# Reviewing a minibinder against a winged helix-turn-helix regulator

The target is a winged helix-turn-helix transcriptional regulator from Pseudomonadota, possibly a single domain of the full protein.

Target sequence: MSDSKICEYLDDIRTINVFDQQCAGHMLINHIADKWTLLVIFSLCQGVKRHSQIMAQIQGISPKMLTQTLRKLEAAGLVSREAFAEVPPRVEYRLTEIGESLASPLASLCSWAEDNYSTIKAMWDSHVPAENVA

The site spans helices, strands and loops. It is rich in positive charge, from Arg50, Lys64, Arg71 and Arg81, and has a nonpolar stretch formed by Val87, Pro88, Pro89 and Val91.

Starting binder sequence: MSLDELATEIYYELRELLPGRPPYRIDVDLRQRDPDHIYLFVELVDSKGKDFAFFADYRIRTKTMDYDVQYLNSDFGEYAEPIRRAVQRVLSKA

The two are predicted to dock like this:
Amino acid sequence: MSDSKICEYLDDIRTINVFDQQCAGHMLINHIADKWTLLVIFSLCQGVKRHSQIMAQIQGISPKMLTQTLRKLEAAGLVSREAFAEVPPRVEYRLTEIGESLASPLASLCSWAEDNYSTIKAMWDSHVPAENVA
Amino acid sequence: MSLDELATEIYYELRELLPGRPPYRIDVDLRQRDPDHIYLFVELVDSKGKDFAFFADYRIRTKTMDYDVQYLNSDFGEYAEPIRRAVQRVLSKA
């Protein structure tokens, strides 16, 4: 990261206090900073999907957790539910325009993970909890 | 029967089962997970925006179903068992 980018980033951080519960960044974290929420956003970045298609893609998510996650994302304005008046009716989920705008920052985070994969994997493998081996 | 035909049949059974007329919405979403299992999601949304969800994993070979429900109000809660029976009846044709 160049010095000019670092200085610009530091200036932005000095005006933003993510530890203040009323800060927009803090409020966003409360809505999206969990495993299932991020995975649903990633799934819908690929396009419009039905509930069953999202379920099939996200291994380990329960139906209740997926439904709760979709409702939370709807309430946050990041996902919309669209009902089609065909017979039988069909409901599909999509990212809203503001939800789609999250794709770039999230992609940057995933790129960081990919760029550091060898280091991260080695560290996490060496610190993996015993997985309740005992 | 195709999954679309099964979904259509479930939809009409639920429409006959549930009282009144819109403004509630019925979504029936089926997916074949593997040759022996069908995943089903049914969602009912009433005019107040409250919803009821029925989830099932249906095993074709044994004609058995593991299911669960989730809801925000009781308007549709009394229909969980009638819905289960309707779903079981239709999916047994798979």
């Amino acid at each position: 990261m160049s010095d000019s980018k670092i200085c610009e980033y530091l200036d932005d951080i000095r005006t933003i206090n993510v530890f203040d519960q009323q800060c927009a960044g803090h409020m966003l974290i409360n809505h999206i900073a969990d495993k299932w929420t991020l995975l649903v956003i990633f799934s819908l970045c690929q396009g419009v999907k039905r509930h069953s298609q999202i379920m099939a893609q996200i291994q380990g998510i329960s139906p209740k957790m997926l439904t709760q996650t979709l409702r939370k994302l709807e309430a946050a304005g990041l996902v919309s539910r669209e009902a089609f008046a065909e017979v039988p009716p069909r409901v599909e989920y999509r990212l809203t325009e503001i939800g789609e705008s999250l794709a770039s920052p999230l992609a940057s985070l995933c790129s960081w993970a990919e760029d550091n994969y060898s280091t991260i994997k080695a560290m996490w493998d060496s610190h993996v909890p015993a997985e309740n081996v005992a | 029967m195709s999954l679309d035909e099964l979904a259509t049949e479930i939809y009409y059974e639920l429409r006959e089962l549930l009282p009144g007329r819109p403004p509630y919405r019925i979504d029936v979403d089926l997916r074949q997970r593997d040759p022996d299992h069908i995943y089903l999601f049914v969602e009912l949304v009433d005019s107040k925006g409250k919803d009821f969800a029925f989830f099932a994993d249906y095993r074709i070979r044994t004609k058995t179903m593991d299911y669960d429900v989730q809801y925000l109000n009781s308007d549709f809660g009394e229909y969980a068992e009638p819905i289960r029976r309707a779903v079981q009846r239709v999916l047994s044709k798979a």

This 94-residue minibinder presents four strands to the site and rests its first helix on the target's proline-rich loop. Each design applies edits to the binder that is the current lead and is compared with it. All structures and rankings here are computed predictions of binding, and none is measured.

## p.Tyr12Gln and p.Phe41Trp

With p.Tyr12Gln in helix 1 and p.Phe41Trp in strand 2, the design ranks far worse than the starting binder. Originally, Tyr12 lies against target Val87 and Phe41 against target His51. The variant has no reliable pose. Glutamine may weaken the loop contact, or tryptophan may be too bulky, but their effects cannot be separated.

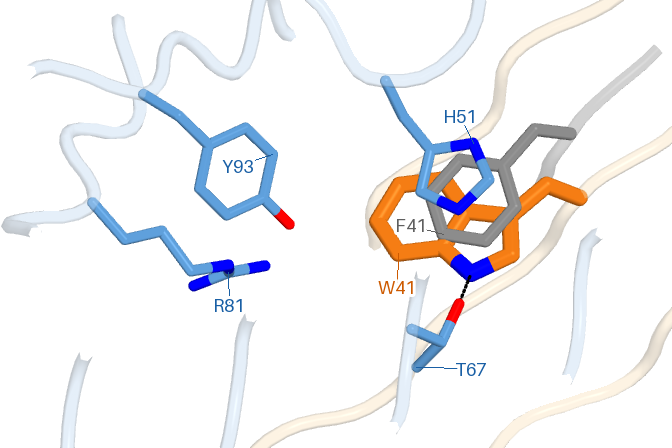
The p.Phe41Trp edit near target His51, Thr67, Arg81 and Tyr93, with the old side chain gray, the new one orange and target residues blue. Throughout, dashed lines are the polar contacts of just the one model drawn; the description keeps to bonds found in a majority of the models.

## p.Phe41Val and p.Glu43Asp

Pairing p.Phe41Val with p.Glu43Asp in strand 2 also ranks far worse. In the current lead, Phe41 meets target His51, and Glu43 forms salt bridges with target Arg71 and Arg81. Both replacements are shorter and might fail to reach the target, though the predicted complex is too uncertain to show this.

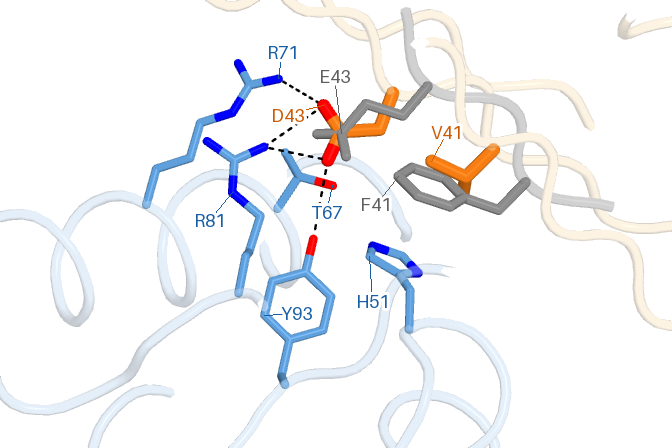
The p.Glu43Asp and p.Phe41Val edits with target His51, Thr67, Arg71, Arg81 and Tyr93.

## p.Arg31Ser and p.Phe55Tyr

The design carrying p.Arg31Ser in strand 1 and p.Phe55Tyr in strand 3 ranks worse. Before the edits, Arg31 rests on target Ser52 and Ala56, and Phe55 on target Pro63 and Lys64. Afterward the binder cannot be placed with confidence. Serine probably gives up the packing that arginine's long chain supplies, but neither edit is tested alone.

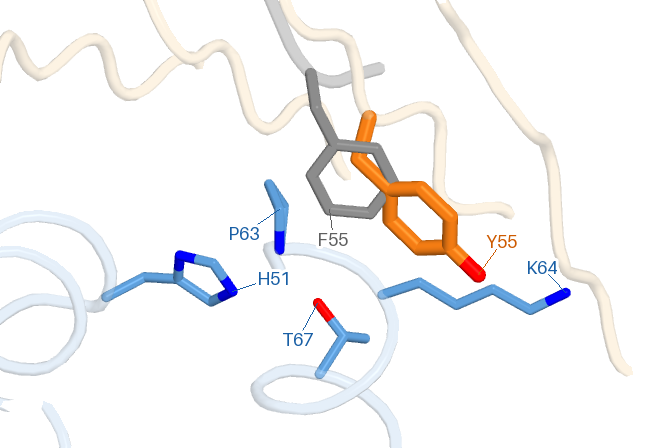
The p.Phe55Tyr edit beside target His51, Pro63, Lys64 and Thr67.

## p.Asp27Glu and p.Gln70Leu

Together, p.Asp27Glu in strand 1 and p.Gln70Leu in strand 4 leave the ranking about the same. Glu27 preserves the salt bridge to target Arg50 and the contact with target Val91, as suits an exchange of acids. Leu70 keeps glutamine's contacts with target Lys64 and Thr67 and adds Gln68. Binder Val69 gains a backbone hydrogen bond to target Lys64, while binder Asp29 loses its bond to the backbone of target His51. The starting binder remains the current lead.

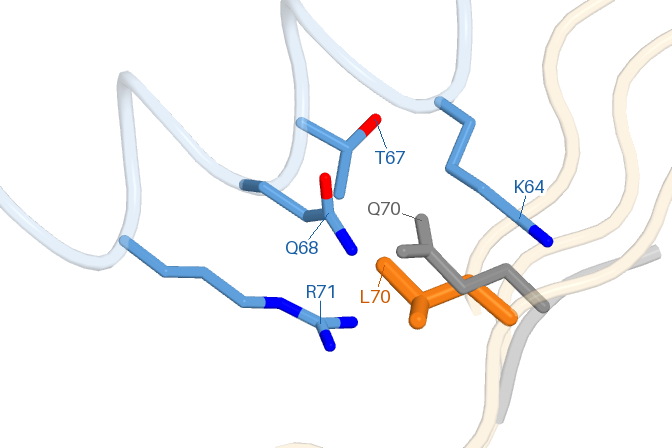
The p.Gln70Leu edit among target Lys64, Thr67, Gln68 and Arg71.

## p.Tyr11Glu

On its own, p.Tyr11Glu in helix 1 ranks far worse. Tyr11 lies against target Pro88 and Pro89, and the glutamate variant yields no dependable pose. Aromatic faces pack well against proline rings, so a flexible, charged side chain is probably a poor substitute here, even on a site this basic.

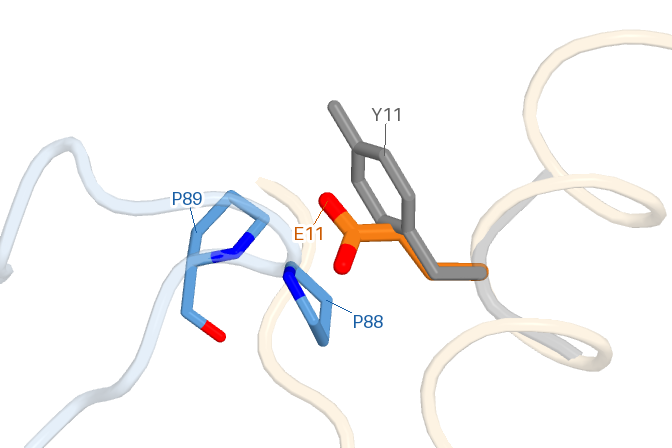
The p.Tyr11Glu variant laid onto the earlier design's pose, beside target Pro88 and Pro89.

## p.Phe41Tyr

The single edit p.Phe41Tyr ranks better, and this design becomes the current lead. The strand 2 ring still sits against target His51. Nearby, binder Glu43 gains a hydrogen bond to target Tyr93, and binder Asp51 now packs against target Arg71. Tyrosine plausibly preserves a ring size that tryptophan and valine do not, while adding a hydroxyl suited to polar surroundings.

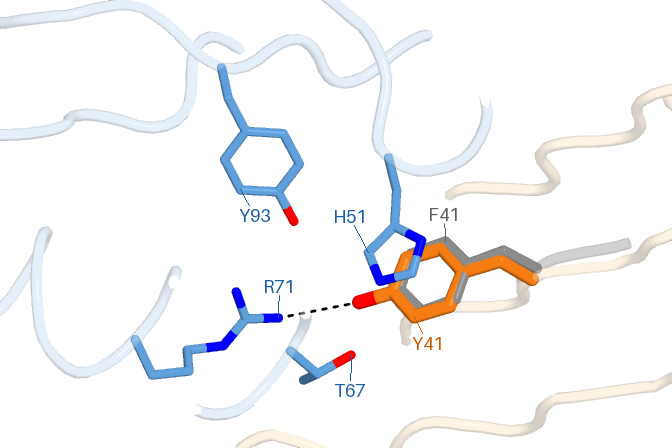
The p.Phe41Tyr edit with target His51, Thr67, Arg71 and Tyr93.

## p.Ala53Asp and p.Phe55Tyr

Adding p.Ala53Asp and p.Phe55Tyr to strand 3 gives a design that ranks better, and both edits are carried forward. Ala53 has no consistent partner, whereas Asp53 forms a salt bridge with target Arg71. Tyr55 keeps the ring's contacts with target Pro63, Lys64 and Thr67 and adds a hydrogen bond to Thr67. Elsewhere, binder Asp27 picks up target Arg90, and binder Gln70 hydrogen-bonds to target Gln68.

Either edit could account for the gain. The result also suggests that p.Arg31Ser is the likelier liability in the earlier Tyr55 design, although the backgrounds differ.

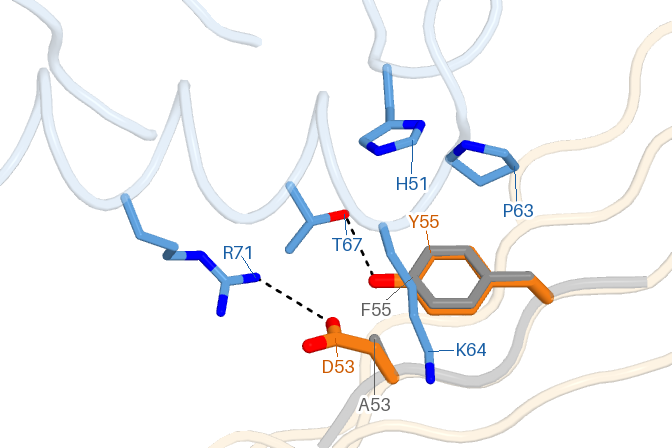
The p.Phe55Tyr and p.Ala53Asp edits facing target His51, Pro63, Lys64, Thr67 and Arg71.

## p.Pro19Lys and p.Glu43Leu

With p.Pro19Lys in a loop and p.Glu43Leu in strand 2, the design ranks far worse. Pro19 makes no steady target contact, while Glu43 engages target Arg71, Arg81 and Tyr93. No trustworthy pose emerges for the variant. Leucine cannot make glutamate's polar bonds, but replacing proline could also loosen the binder's loop, and lysine adds positive charge to a binder facing a basic site.

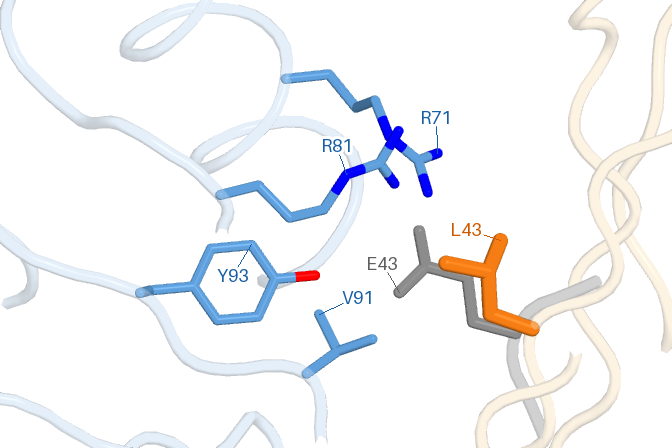
The p.Glu43Leu edit near target Arg71, Arg81, Val91 and Tyr93.

## p.Asp27Leu

The lone edit p.Asp27Leu in strand 1 ranks far worse. Asp27 forms a salt bridge with target Arg50, touches target Arg90 and Val91, and hydrogen-bonds to the Val91 backbone. Leucine is similar in shape but lacks the carboxylate, which probably explains why the variant has no convincing placement.

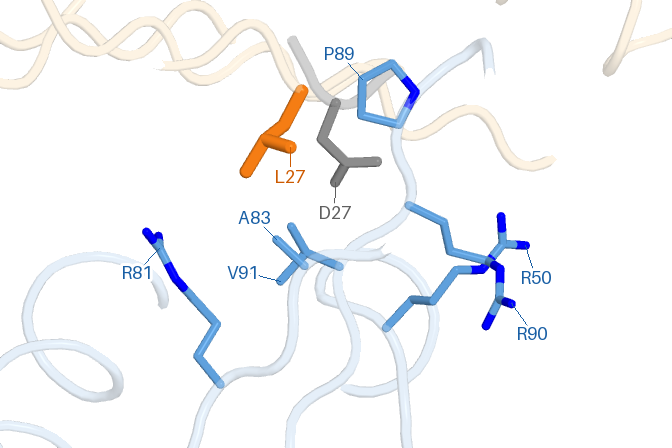
The p.Asp27Leu edit amid target Arg50, Pro89, Arg90 and Val91.

## p.Glu43Leu and p.Gln70Leu

Combining p.Glu43Leu with p.Gln70Leu ranks better, and both join the current lead. Position 43 trades its polar bonds to target Arg71, Arg81 and Tyr93 for packing against target Val91. Position 70 leaves target Lys64 and Gln68 for Thr67. Binder Tyr12 loses contact with target Val87, and binder Arg25 no longer sits near the like charge of target Arg81.

With binder Asp51 and Asp53 available to pair with the arginines, Glu43 may be dispensable. Each leucine has already appeared in a design that does not improve, so context seems to matter, and p.Pro19Lys becomes the stronger suspect in the earlier drop.

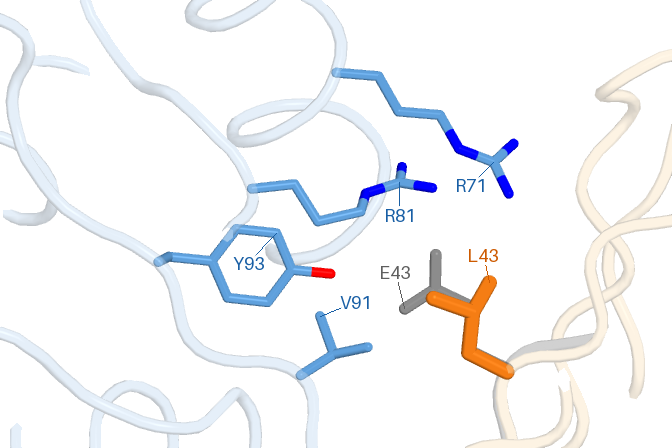
The p.Glu43Leu edit shown with target Arg71, Arg81, Val91 and Tyr93.

## p.Asp4His and p.Val28Ile

The design with p.Asp4His in helix 1 and p.Val28Ile in strand 1 ranks worse and is set aside. His4 reaches target Pro88, where Asp4 has no regular contact. Ile28 also touches Pro88 and bonds backbone to backbone with target Pro89, but lacks valine's backbone hydrogen bond to target Arg50. Binder Asp27 loses its salt bridge to target Arg50 and its bond to the target Val91 backbone. These losses seem to outweigh the added loop packing.

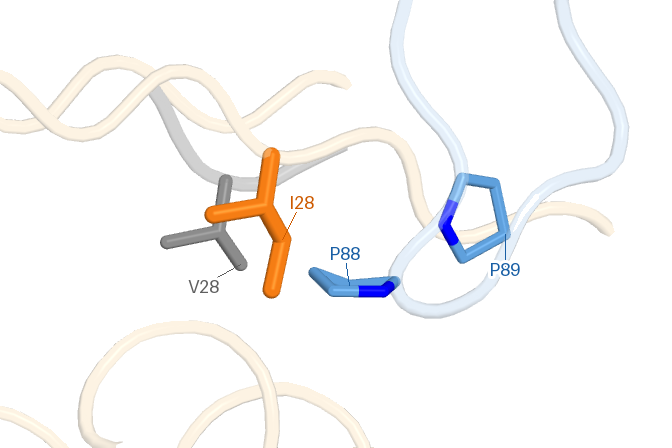
The p.Val28Ile edit next to target Pro88 and Pro89.

## p.Asp27Met and p.Asp29Tyr

Introducing p.Asp27Met and p.Asp29Tyr into strand 1 makes the design rank far worse. In the current lead, both aspartates pair with target Arg50, and Asp29 also hydrogen-bonds to the side chain and backbone of target Ser52. The new pose is unresolved, but removing the negative charge around Arg50 is a likely cause. The share due to position 29 is unknown.

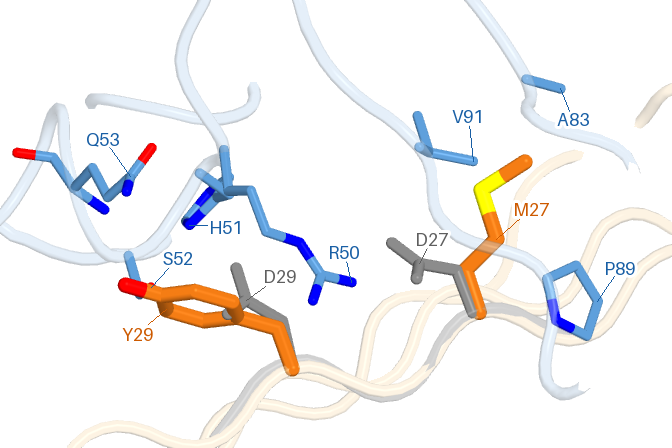
The p.Asp27Met and p.Asp29Tyr variant laid onto the earlier design's pose, with target Arg50, His51, Ser52 and Val91.

## p.Arg25Ile and p.Ile26Leu

With p.Arg25Ile in a loop and p.Ile26Leu in the adjoining strand 1, the design ranks better and takes over as the current lead. Arg25 rests on target Ala83, whereas Ile25 only grazes target Pro89. Position 26 goes from brushing Pro89 to packing against target Ala83 and Val91, and its backbone hydrogen-bonds to that of target Arg90.

Contacts shift elsewhere too. Binder Ala7 replaces Thr8 against target Pro88, binder Tyr11 and Tyr12 gain target Val87, and binder Leu43 loses target Val91. Closer pairing of strand edges may explain the gain, which belongs to the edits jointly.

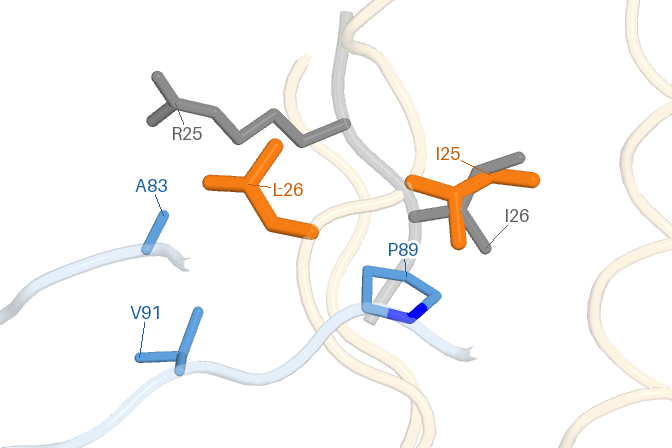
The p.Ile26Leu and p.Arg25Ile edits with target Ala83, Pro89 and Val91.

## p.Val28Ile and p.Arg85Gln

The ranking is essentially unchanged by p.Val28Ile in strand 1 and p.Arg85Gln in helix 2, so neither is kept. Like valine, Ile28 touches target Pro89 and makes backbone hydrogen bonds to target Arg50 and Pro89, leaving its extra carbon with little apparent role. Position 85 has no steady target contact in either form.

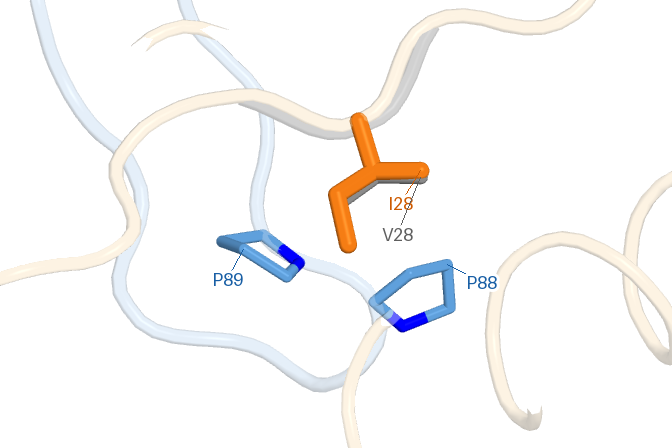
The p.Val28Ile edit alongside target Pro88 and Pro89.

## p.Asp4His

Tested alone, p.Asp4His ranks about level with the current lead and is not adopted. Histidine again reaches from helix 1 to target Pro88, a contact that aspartate lacks. This extra touch appears to add little to predicted binding.

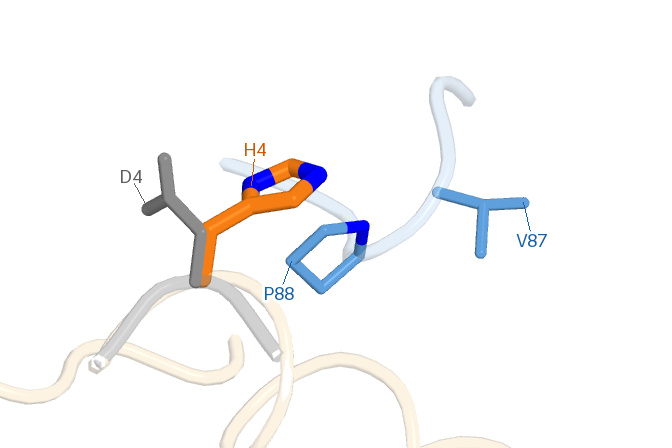
The p.Asp4His edit near target Val87 and Pro88.

## p.Asp27Pro

With p.Asp27Pro, the design ranks far worse. Proline still touches target Val91 but gives up the bond to its backbone, the salt bridge to target Arg50 and the packing against target Arg90. Binder Leu26 loses target Ala83 and its backbone bond to Arg90, and binder Ala7 loses target Pro88. Having neither a charge nor a backbone NH, proline probably disrupts both the charge pairing and the strand edge.

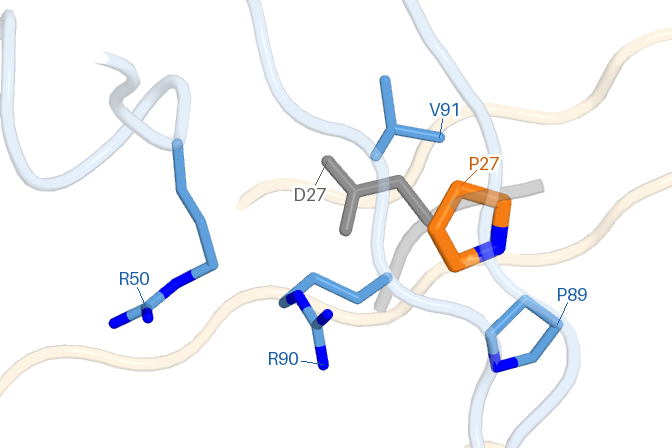
The p.Asp27Pro edit among target Arg50, Pro89, Arg90 and Val91.

## p.Asp4His and p.Ala80Val

Pairing p.Asp4His in helix 1 with p.Ala80Val in helix 2 ranks about the same, and the current lead stands. His4 once more gains target Pro88, while neither alanine nor valine at position 80 consistently meets the target. The result matches that of histidine alone.

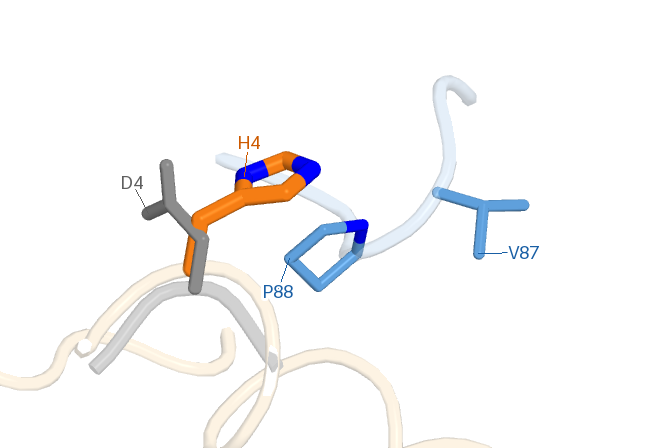
The p.Asp4His edit beside target Val87 and Pro88.

## The resulting design

The best design carries p.Arg25Ile, p.Ile26Leu, p.Phe41Tyr, p.Glu43Leu, p.Ala53Asp, p.Phe55Tyr and p.Gln70Leu. It ranks far better than the starting binder, and its interface is predicted with confidence.

Final binder sequence: MSLDELATEIYYELRELLPGRPPYILDVDLRQRDPDHIYLYVLLVDSKGKDFDFYADYRIRTKTMDYDVLYLNSDFGEYAEPIRRAVQRVLSKA

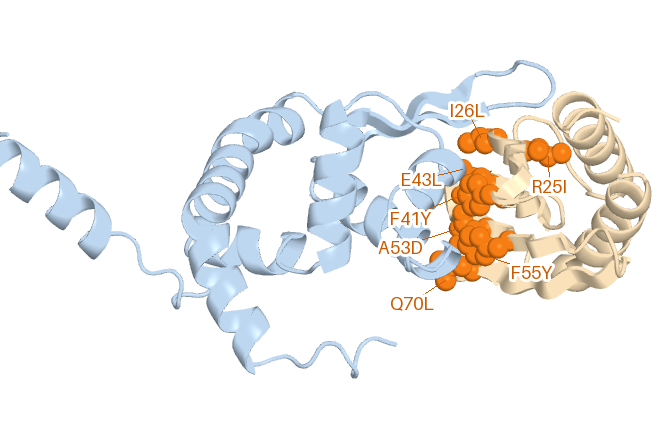
The whole final complex, with the target pale blue, the binder pale orange and the side chains that differ from the start as orange spheres.

## What this target wants from a binder

The predictions favor acidic side chains facing the target's basic ones: binder Asp27 and Asp29 at Arg50, binder Asp51 at Arg71 and Arg81, binder Asp53 at Arg71, and binder Asp68 at Lys64. The evidence is strongest at position 27, where glutamate appears tolerated but leucine and proline each rank far worse. Positions 51 and 68 are untested.

Along the target's nonpolar loop and adjoining strand, they favor an aromatic ring at binder position 11 and backbone pairing through Leu26 and Val28. On the helical side, they favor binder Tyr41, which finally both packs against target His51 and hydrogen-bonds to target Arg71, and binder Tyr55 against target Pro63, Lys64 and Thr67. Nonpolar residues suit binder positions 25, 43 and 70 in this background. Of the retained edits, only p.Phe41Tyr is tested alone.

The predictions argue against removing the acid at binder position 27 or putting glutamate at position 11. Paired edits counsel caution, less firmly, about tryptophan or valine at position 41 and about replacing binder Pro19 or Arg31. Extra packing from binder His4 against target Pro88 brings no evident gain, and the rankings favor preserving the bonds around target Arg50 over pursuing it.